The starting design was a 68-residue minibinder that laid its first strand alongside a strand of its target, a DUF1653 domain-containing protein from Nitratidesulfovibrio, and covered the neighbouring surface with a helix. All structures and outcomes here are computed predictions, with no experiment behind them.

Target sequence: MPRNERGNGHGGSGLDKTGQAPDRHGVSEATLSGHAFFRHFKGRYYQVVGEALDTATEGRVVVYRTLYPSGHALFTRPYDDFHGWKDSADGQRVRRFAPVAHADLPDDARAHVVAELRLPSQ

Starting binder: MSEETEVEQRILFPGVSEDGARRIARVVLARLYGVAEGDVELTARHRREDDDEPIQDVSARIRRRRRR

Predicted starting complex, target first:
């Protein structure tokens, strides 16, 4: 897995909004601009743009968006729900969202990555 | 007056109450777009079901002002 730190100073490889210009050579293991990518158990891909705190419940929520056409909808889920498990109809447990490296995204999903939409840290 | 632009955004909340969705939508969208919460106007809310899970489907308009 060539994603360990090797002292390469390359940050985000695609500085422009296309994001797809790069190949795997110029992109570090870090998520692009603080983003993380996931595959939902139903097979669609999503980009996490950050987390928020619901001060009424003191709960963490994950803020994410689709990596497929959806009218640019955003989603939120409680942190433990996002990182939790789903029981399938056949009794097997799968992660609701499984992490995926940027380089491992399918081409059509990678084309939907938007680096400029991010939630600043709390 | 200053120049304004508007951004429309839809945000979904599986397993979140109506009040929670409204509160979280304002906070999240204000932070995401760098505006005050009062610049986030919730324009619609629909309750949907997906796999027997209620989802709050919130539409909002975000007013962004240029400060020049």
């Amino acid at each position: 897995m060539p994603r360990n730190e090797r002292g390469n100073g390359h940050g985000g490889s695609g500085l422009d909004k296309t994001g797809q210009a790069p190949d795997r050579h110029g992109v570090s293991e870090a998520t692009l601009s603080g983003h993380a990518f996931f595959r939902h158990f139903k097979g669609r891909y999503y980009q996490v743009v950050g987390e928020a705190l619901d001060t009424a419940t003191e709960g963490r929520v994950v803020v994410y968006r689709t990596l497929y056409p959806s009218g640019h909808a955003l989603f939120t889920r409680p942190y433990d729900d996002f990182h939790g498990w789903k029981d399938s109809a056949d009794g097997q447990r799968v992660r609701r969202f499984a992490p995926v490296a940027h380089a491992d995204l399918p081409d059509d999903a990678r084309a939907h990555v938007v680096a400029e939409l991010r939630l600043p840290s709390q | 007056m200053s120049e304004e632009t508007e951004v429309e955004q839809r945000i979904l909340f599986p397993g979140v109450s109506e009040d929670g969705a409204r509160r979280i939508a304002r906070v999240v969208l204000a932070r995401l777009y760098g505006v005050a919460e009062g610049d986030v106007e919730l324009t619609a809310r629909h309750r949907r079901e997906d796999d027997d899970e209620p989802i709050q489907d919130v539409s909002a308009r975000i007013r962004r002002r240029r400060r020049r």

Binder R10 and L12 made backbone hydrogen bonds with the target strand running from L74 to T76. On the binder's helix, R23 formed a salt bridge with target D54, while I24, V28 and L32 met hydrophobic target residues including V61, V63 and L119. Binder D51 and E53 paired with target K42 and R77. Each step below changed the binder, starting from the current lead, the best design up to that point.

The first step, E53R, was inferior by the score. The glutamate on the binder's third strand had paired with target R77, though it also lay near the like charge of D81. With arginine there, the binder could not be placed reliably, perhaps because an attraction to R77 had become a repulsion.

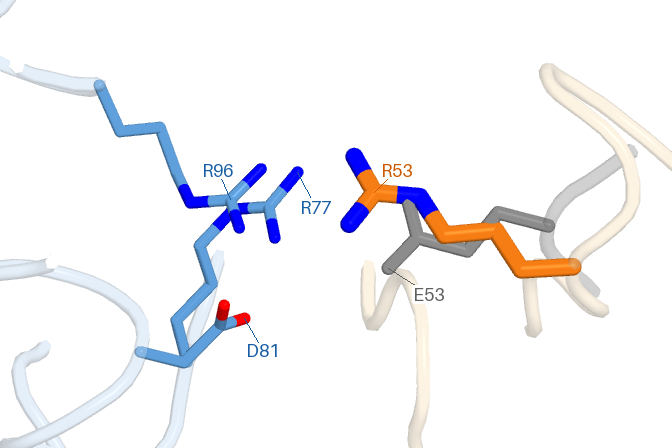
E53R laid onto the earlier pose, with the old side chain in gray, the new one in orange, and target R77, D81 and R96 in blue. Throughout, dashed lines are the polar contacts of just the one model drawn; some don't hold up in repeat predictions, and the text doesn't count them.

R31H also scored as inferior. From the helix, the arginine had hydrogen-bonded to the backbone of target P120 and rested against Q122. The variant's pose was uncertain, and histidine may simply lack the reach for that loop.

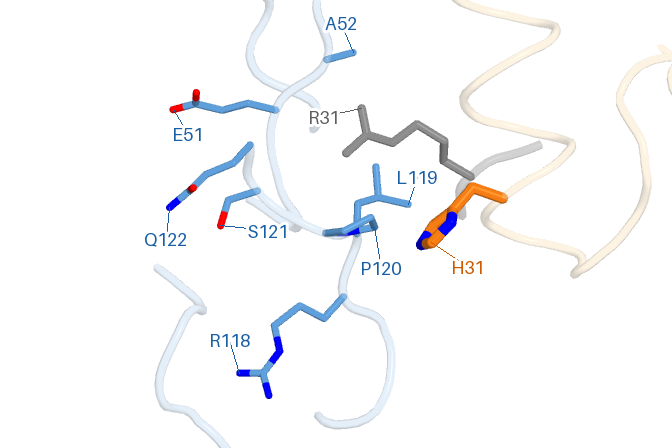
R31H beside target E51, L119, P120 and Q122.

Next came L32P, which was inferior to the start. The leucine had nestled against target L117 and L119, whereas the proline variant had no dependable pose. Proline lacks the backbone NH that a helix relies on, so it may have disturbed both helix and packing.

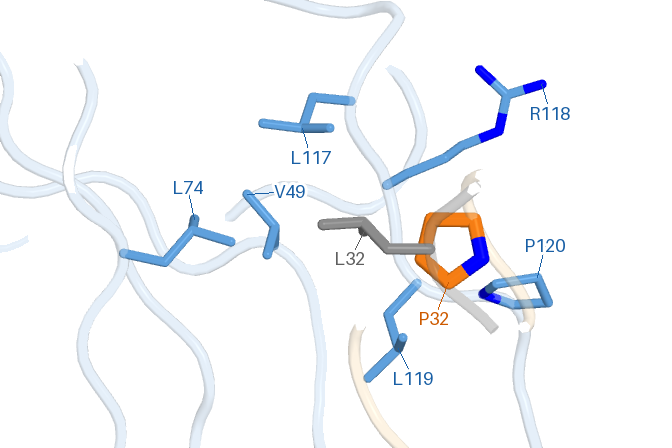
L32P laid onto the earlier pose, near target L74, L117 and L119.

By the score, Q9N was inferior too. This first-strand glutamine had leaned on target L74. Asparagine is one carbon shorter and might have fallen short, but the predicted complex was too uncertain to tell.

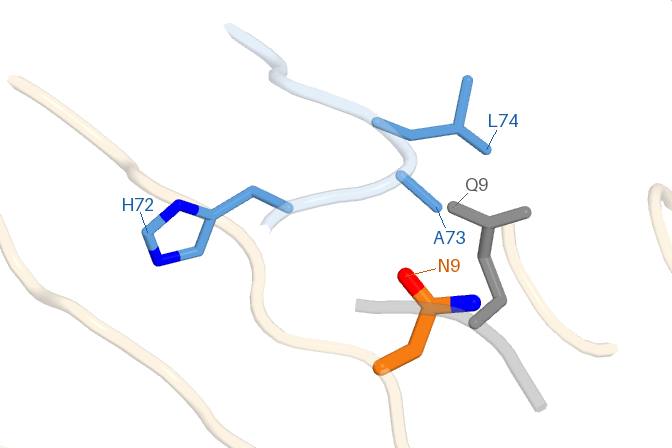
Q9N with target H72, A73 and L74.

R31T proved inferior and left the binder's placement unresolved. Like histidine, threonine probably could not span the distance that arginine had covered to target P120 and Q122.

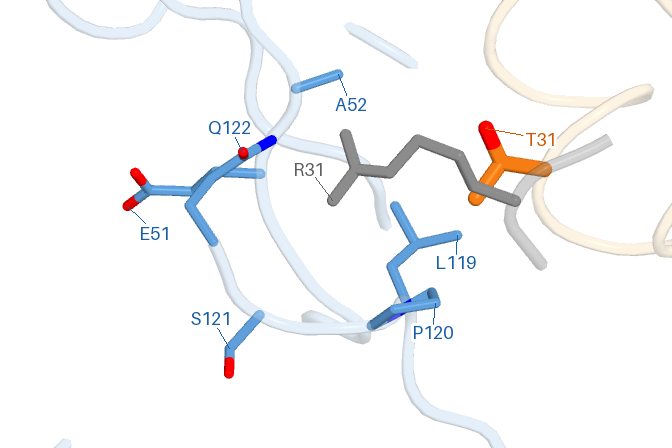
R31T with target E51, L119, P120 and Q122.

The helix substitution L29A gave an inferior design. The leucine had only grazed target L74, so its contacts hardly explain why no clear pose emerged with alanine. It may have been supporting the binder's own fold.

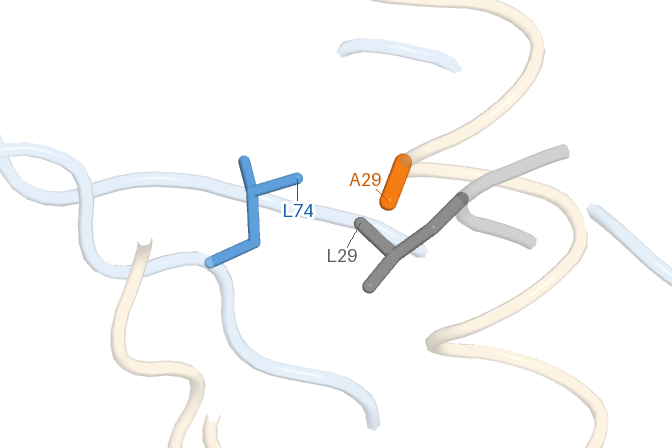
L29A next to target L74.

R31Q and E53Q, made together, were inferior, and the starting design remained the current lead. Both removed a charge, from the arginine that had reached target P120 and the glutamate that had paired with target R77. No trustworthy pose resulted, and their effects could not be separated.

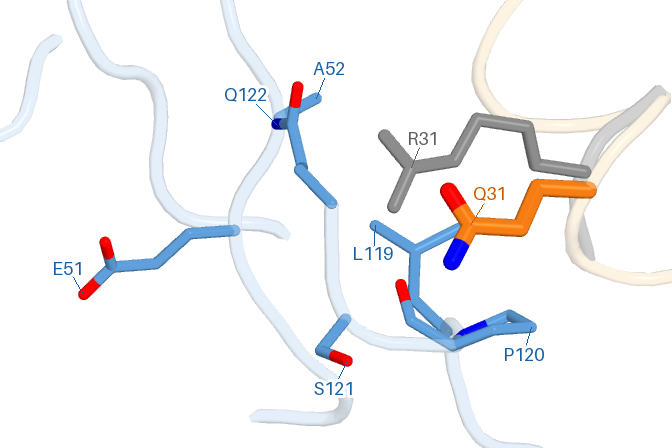
R31Q laid onto the earlier pose, near target E51, P120 and Q122.

P14H was far superior by the score and became the current lead. Proline had only rested against target R77. Histidine kept that contact, hydrogen-bonded to R77, and made a backbone-to-backbone hydrogen bond with target T76. Replacing proline frees a backbone NH, which probably let the strand pairing extend. The pose also shifted: binder R10 gained a backbone bond with target A73, binder V28 reached target L119, and binder D57 hydrogen-bonded to target H72.

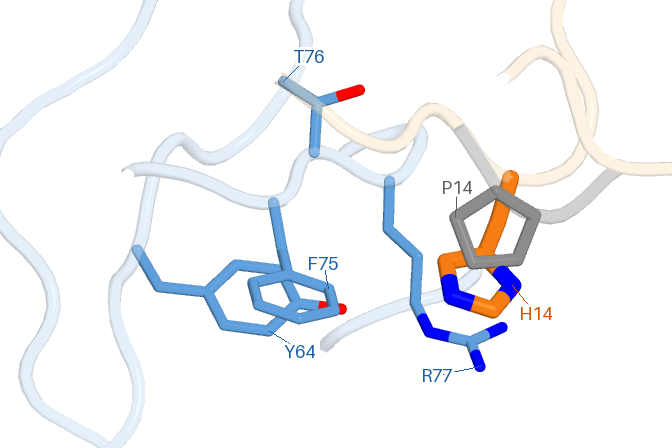
P14H with target Y64, F75, T76 and R77.

Adding V16I and R45V produced a superior design, and both were carried forward. In the binder's loop, V16 had just brushed target V61, while the larger isoleucine settled against P78. Position 45 had no lasting target contact before or after, and binder L32 lost its contact with target L119. The new packing is a plausible cause, but neither substitution was tested alone.

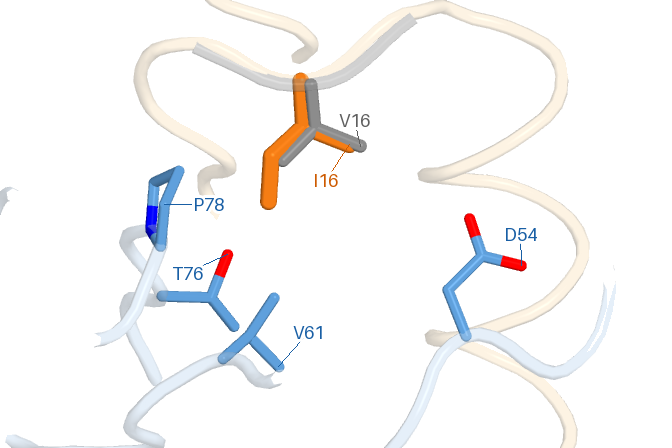
V16I among target D54, V61, T76 and P78.

L12E scored about level with the current lead and was not kept. Like leucine, glutamate lay against target H72 and F75 and made backbone bonds with L74 and T76, suggesting that the backbone did much of the work here. Elsewhere, binder I16 gained contact with target T76 and R77, while binder D52 lost a salt bridge with target K86.

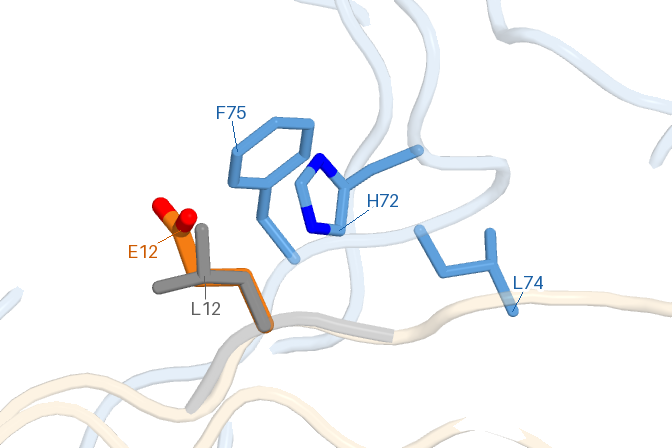
L12E with target H72, L74 and F75, the old binder laid onto the new pose.

V28L came out inferior. Valine had fitted against target V63 and L119, and leucine kept V63 but traded L119 for L74. Although binder Y33 picked up L119, binder R31 lost both that residue and its bond to target P120, and binder I16 left target P78. The extra bulk seems to have nudged the helix out of position.

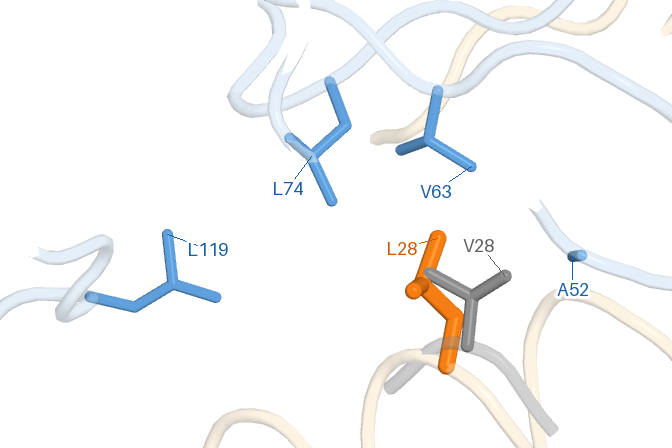
V28L among target A52, V63, L74 and L119.

The pairing of R10Q with L12E was inferior by the score. Q10 still touched target H72 but lacked the arginine's backbone bonds with A73 and L74. E12 kept its strand pairing and its contact with target F75, but not H72. Binder R31 also lost target Q122, and binder D52 lost target K86. Since L12E alone had been roughly neutral, R10Q or the combination was the likely cause.

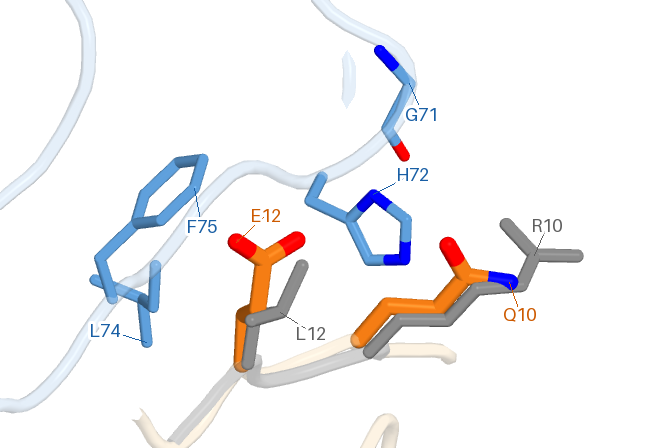
R10Q and L12E with target G71, H72, L74 and F75.

With I16W and E53D, the design was far inferior. Tryptophan spread beyond target P78 onto D54 and V61, while the shorter aspartate lost the salt bridge with target R77. Binder Q9, I11 and L32 gained packing, but R10 lost its backbone bond with target A73 and V28 parted from target L119. The added contacts apparently did not offset the losses, though either substitution could have been responsible.

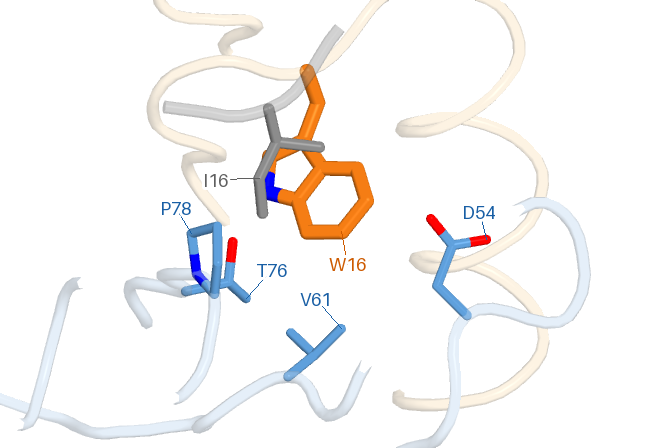
I16W with target D54, V61, T76 and P78.

D52E left the score essentially unchanged, so the current lead stood. Both acids formed a salt bridge with target K86, the binder's loop presumably absorbing the extra length.

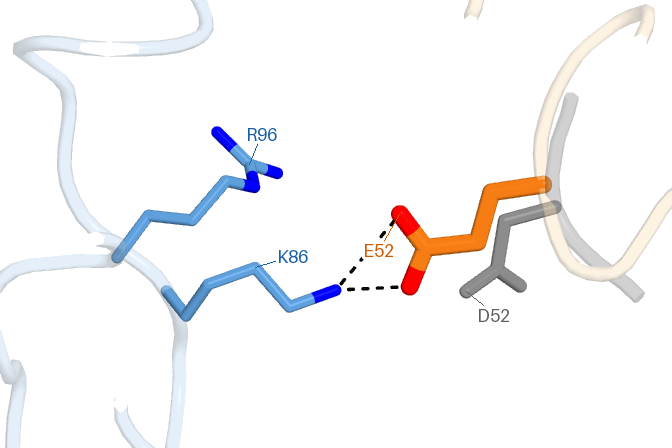
D52E with target K86 and R96, the old binder laid onto the new pose.

R10Y with R31Y was far inferior. R10 had lain against target H72 and paired with the backbone of A73 and L74. R31 had bonded to the backbones of target E51 and P120 while touching L119, P120 and Q122. The double variant had no convincing pose. Rigid rings may be poor stand-ins for flexible, charged arginines, but the cost of each is unknown.

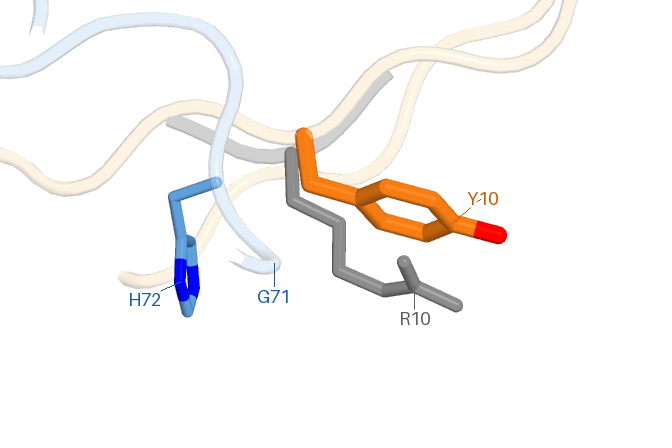
R10Y beside target G71 and H72.

F13R plus E53D likewise scored as far inferior, and the pose was again in doubt. This step replaced a ring that had rested on target T76 and shortened the acid that had reached target R77. Both designs containing E53D fared badly, which casts suspicion on it without isolating it.

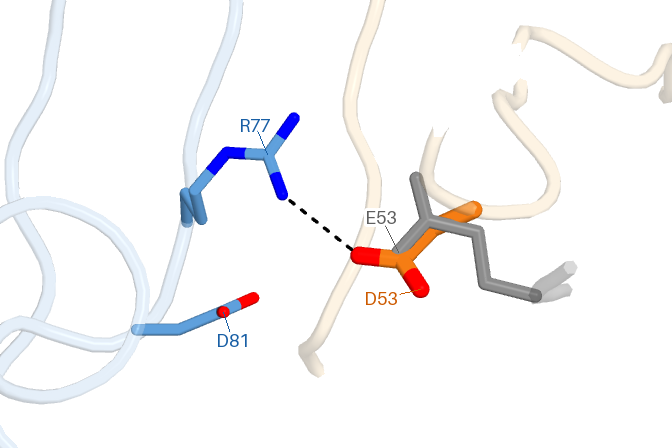
E53D with target R77 and D81.

D57S was inferior to the current lead. On the third strand, aspartate had both hydrogen-bonded to target H72 and pressed against it, whereas serine kept only the bond. Binder L12 gained a backbone hydrogen bond to target T76, but the larger, charged side chain seemingly suited the histidine better.

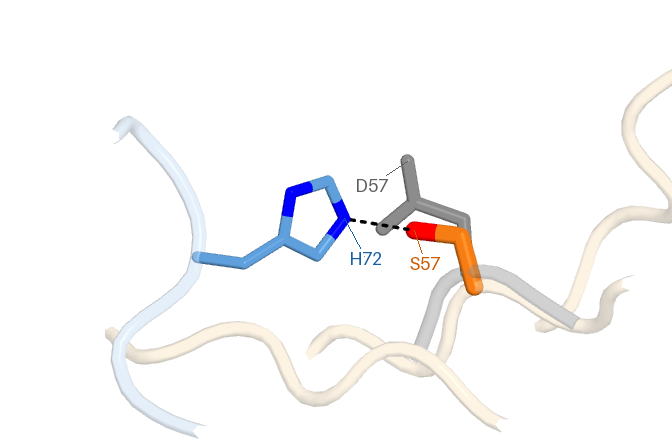
D57S next to target H72.

G20S and V27D together were superior by the score and gave a new lead. Glycine had scarcely met target D54, and serine hydrogen-bonded to it. Valine had made no consistent target contact, and aspartate hydrogen-bonded to target Q122. In exchange, binder R23 lost its salt bridge with target D54 and its contact with A56, and binder I24 lost target V61. The new polar contacts along the helix may have outweighed these losses, though the credit belongs to the pair.

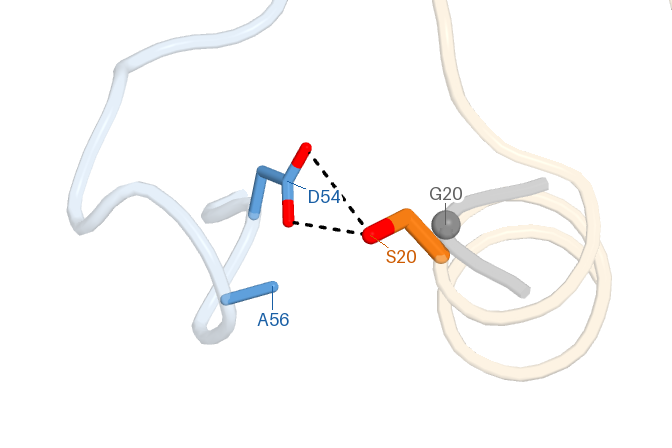
G20S with target D54 and A56.

That design, carrying P14H, V16I, G20S, V27D and R45V, was the best overall. It was far superior to the start by the score, and its interface was predicted with confidence.

Final binder: MSEETEVEQRILFHGISEDSARRIARDVLARLYGVAEGDVELTAVHRREDDDEPIQDVSARIRRRRRR

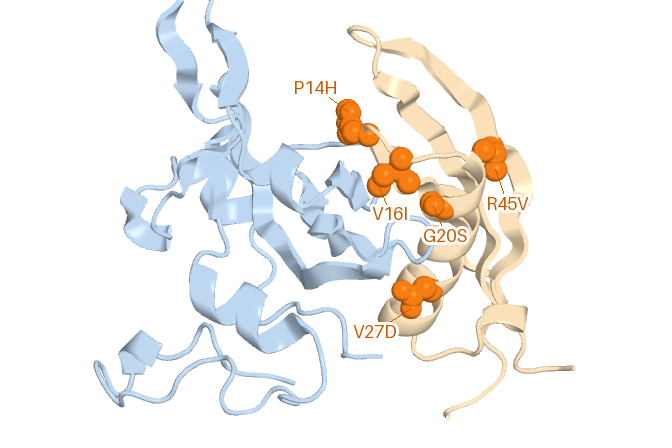
The whole final complex, with the target in pale blue, the binder in pale orange, and side chains that differ from the start as orange spheres.

Against this target, the predictions favor a binder strand whose positions 10, 12 and 14 pair with the target backbone from A73 to T76. The clearest gain came from histidine in place of proline at 14. Arginine was preferred at 10, while 12 accepted leucine or glutamate. Around the strand, the favored binder had glutamine at 9, phenylalanine at 13, isoleucine at 16 against target P78, glutamate at 53 reaching target R77, and aspartate at 57 against target H72.

On the helix, the predictions favor a compact valine at 28 against target V63 and L119, leucines at 29 and 32, and a long arginine at 31 to reach the backbones of target E51 and P120. Serine at 20 and aspartate at 27 were favored together, as partners for target D54 and Q122. The predictions argue against proline in the pairing strand or at 32, extra bulk at 28, shorter side chains at 9, 29, 31 or 57, and changes that give up the salt bridge to target R77.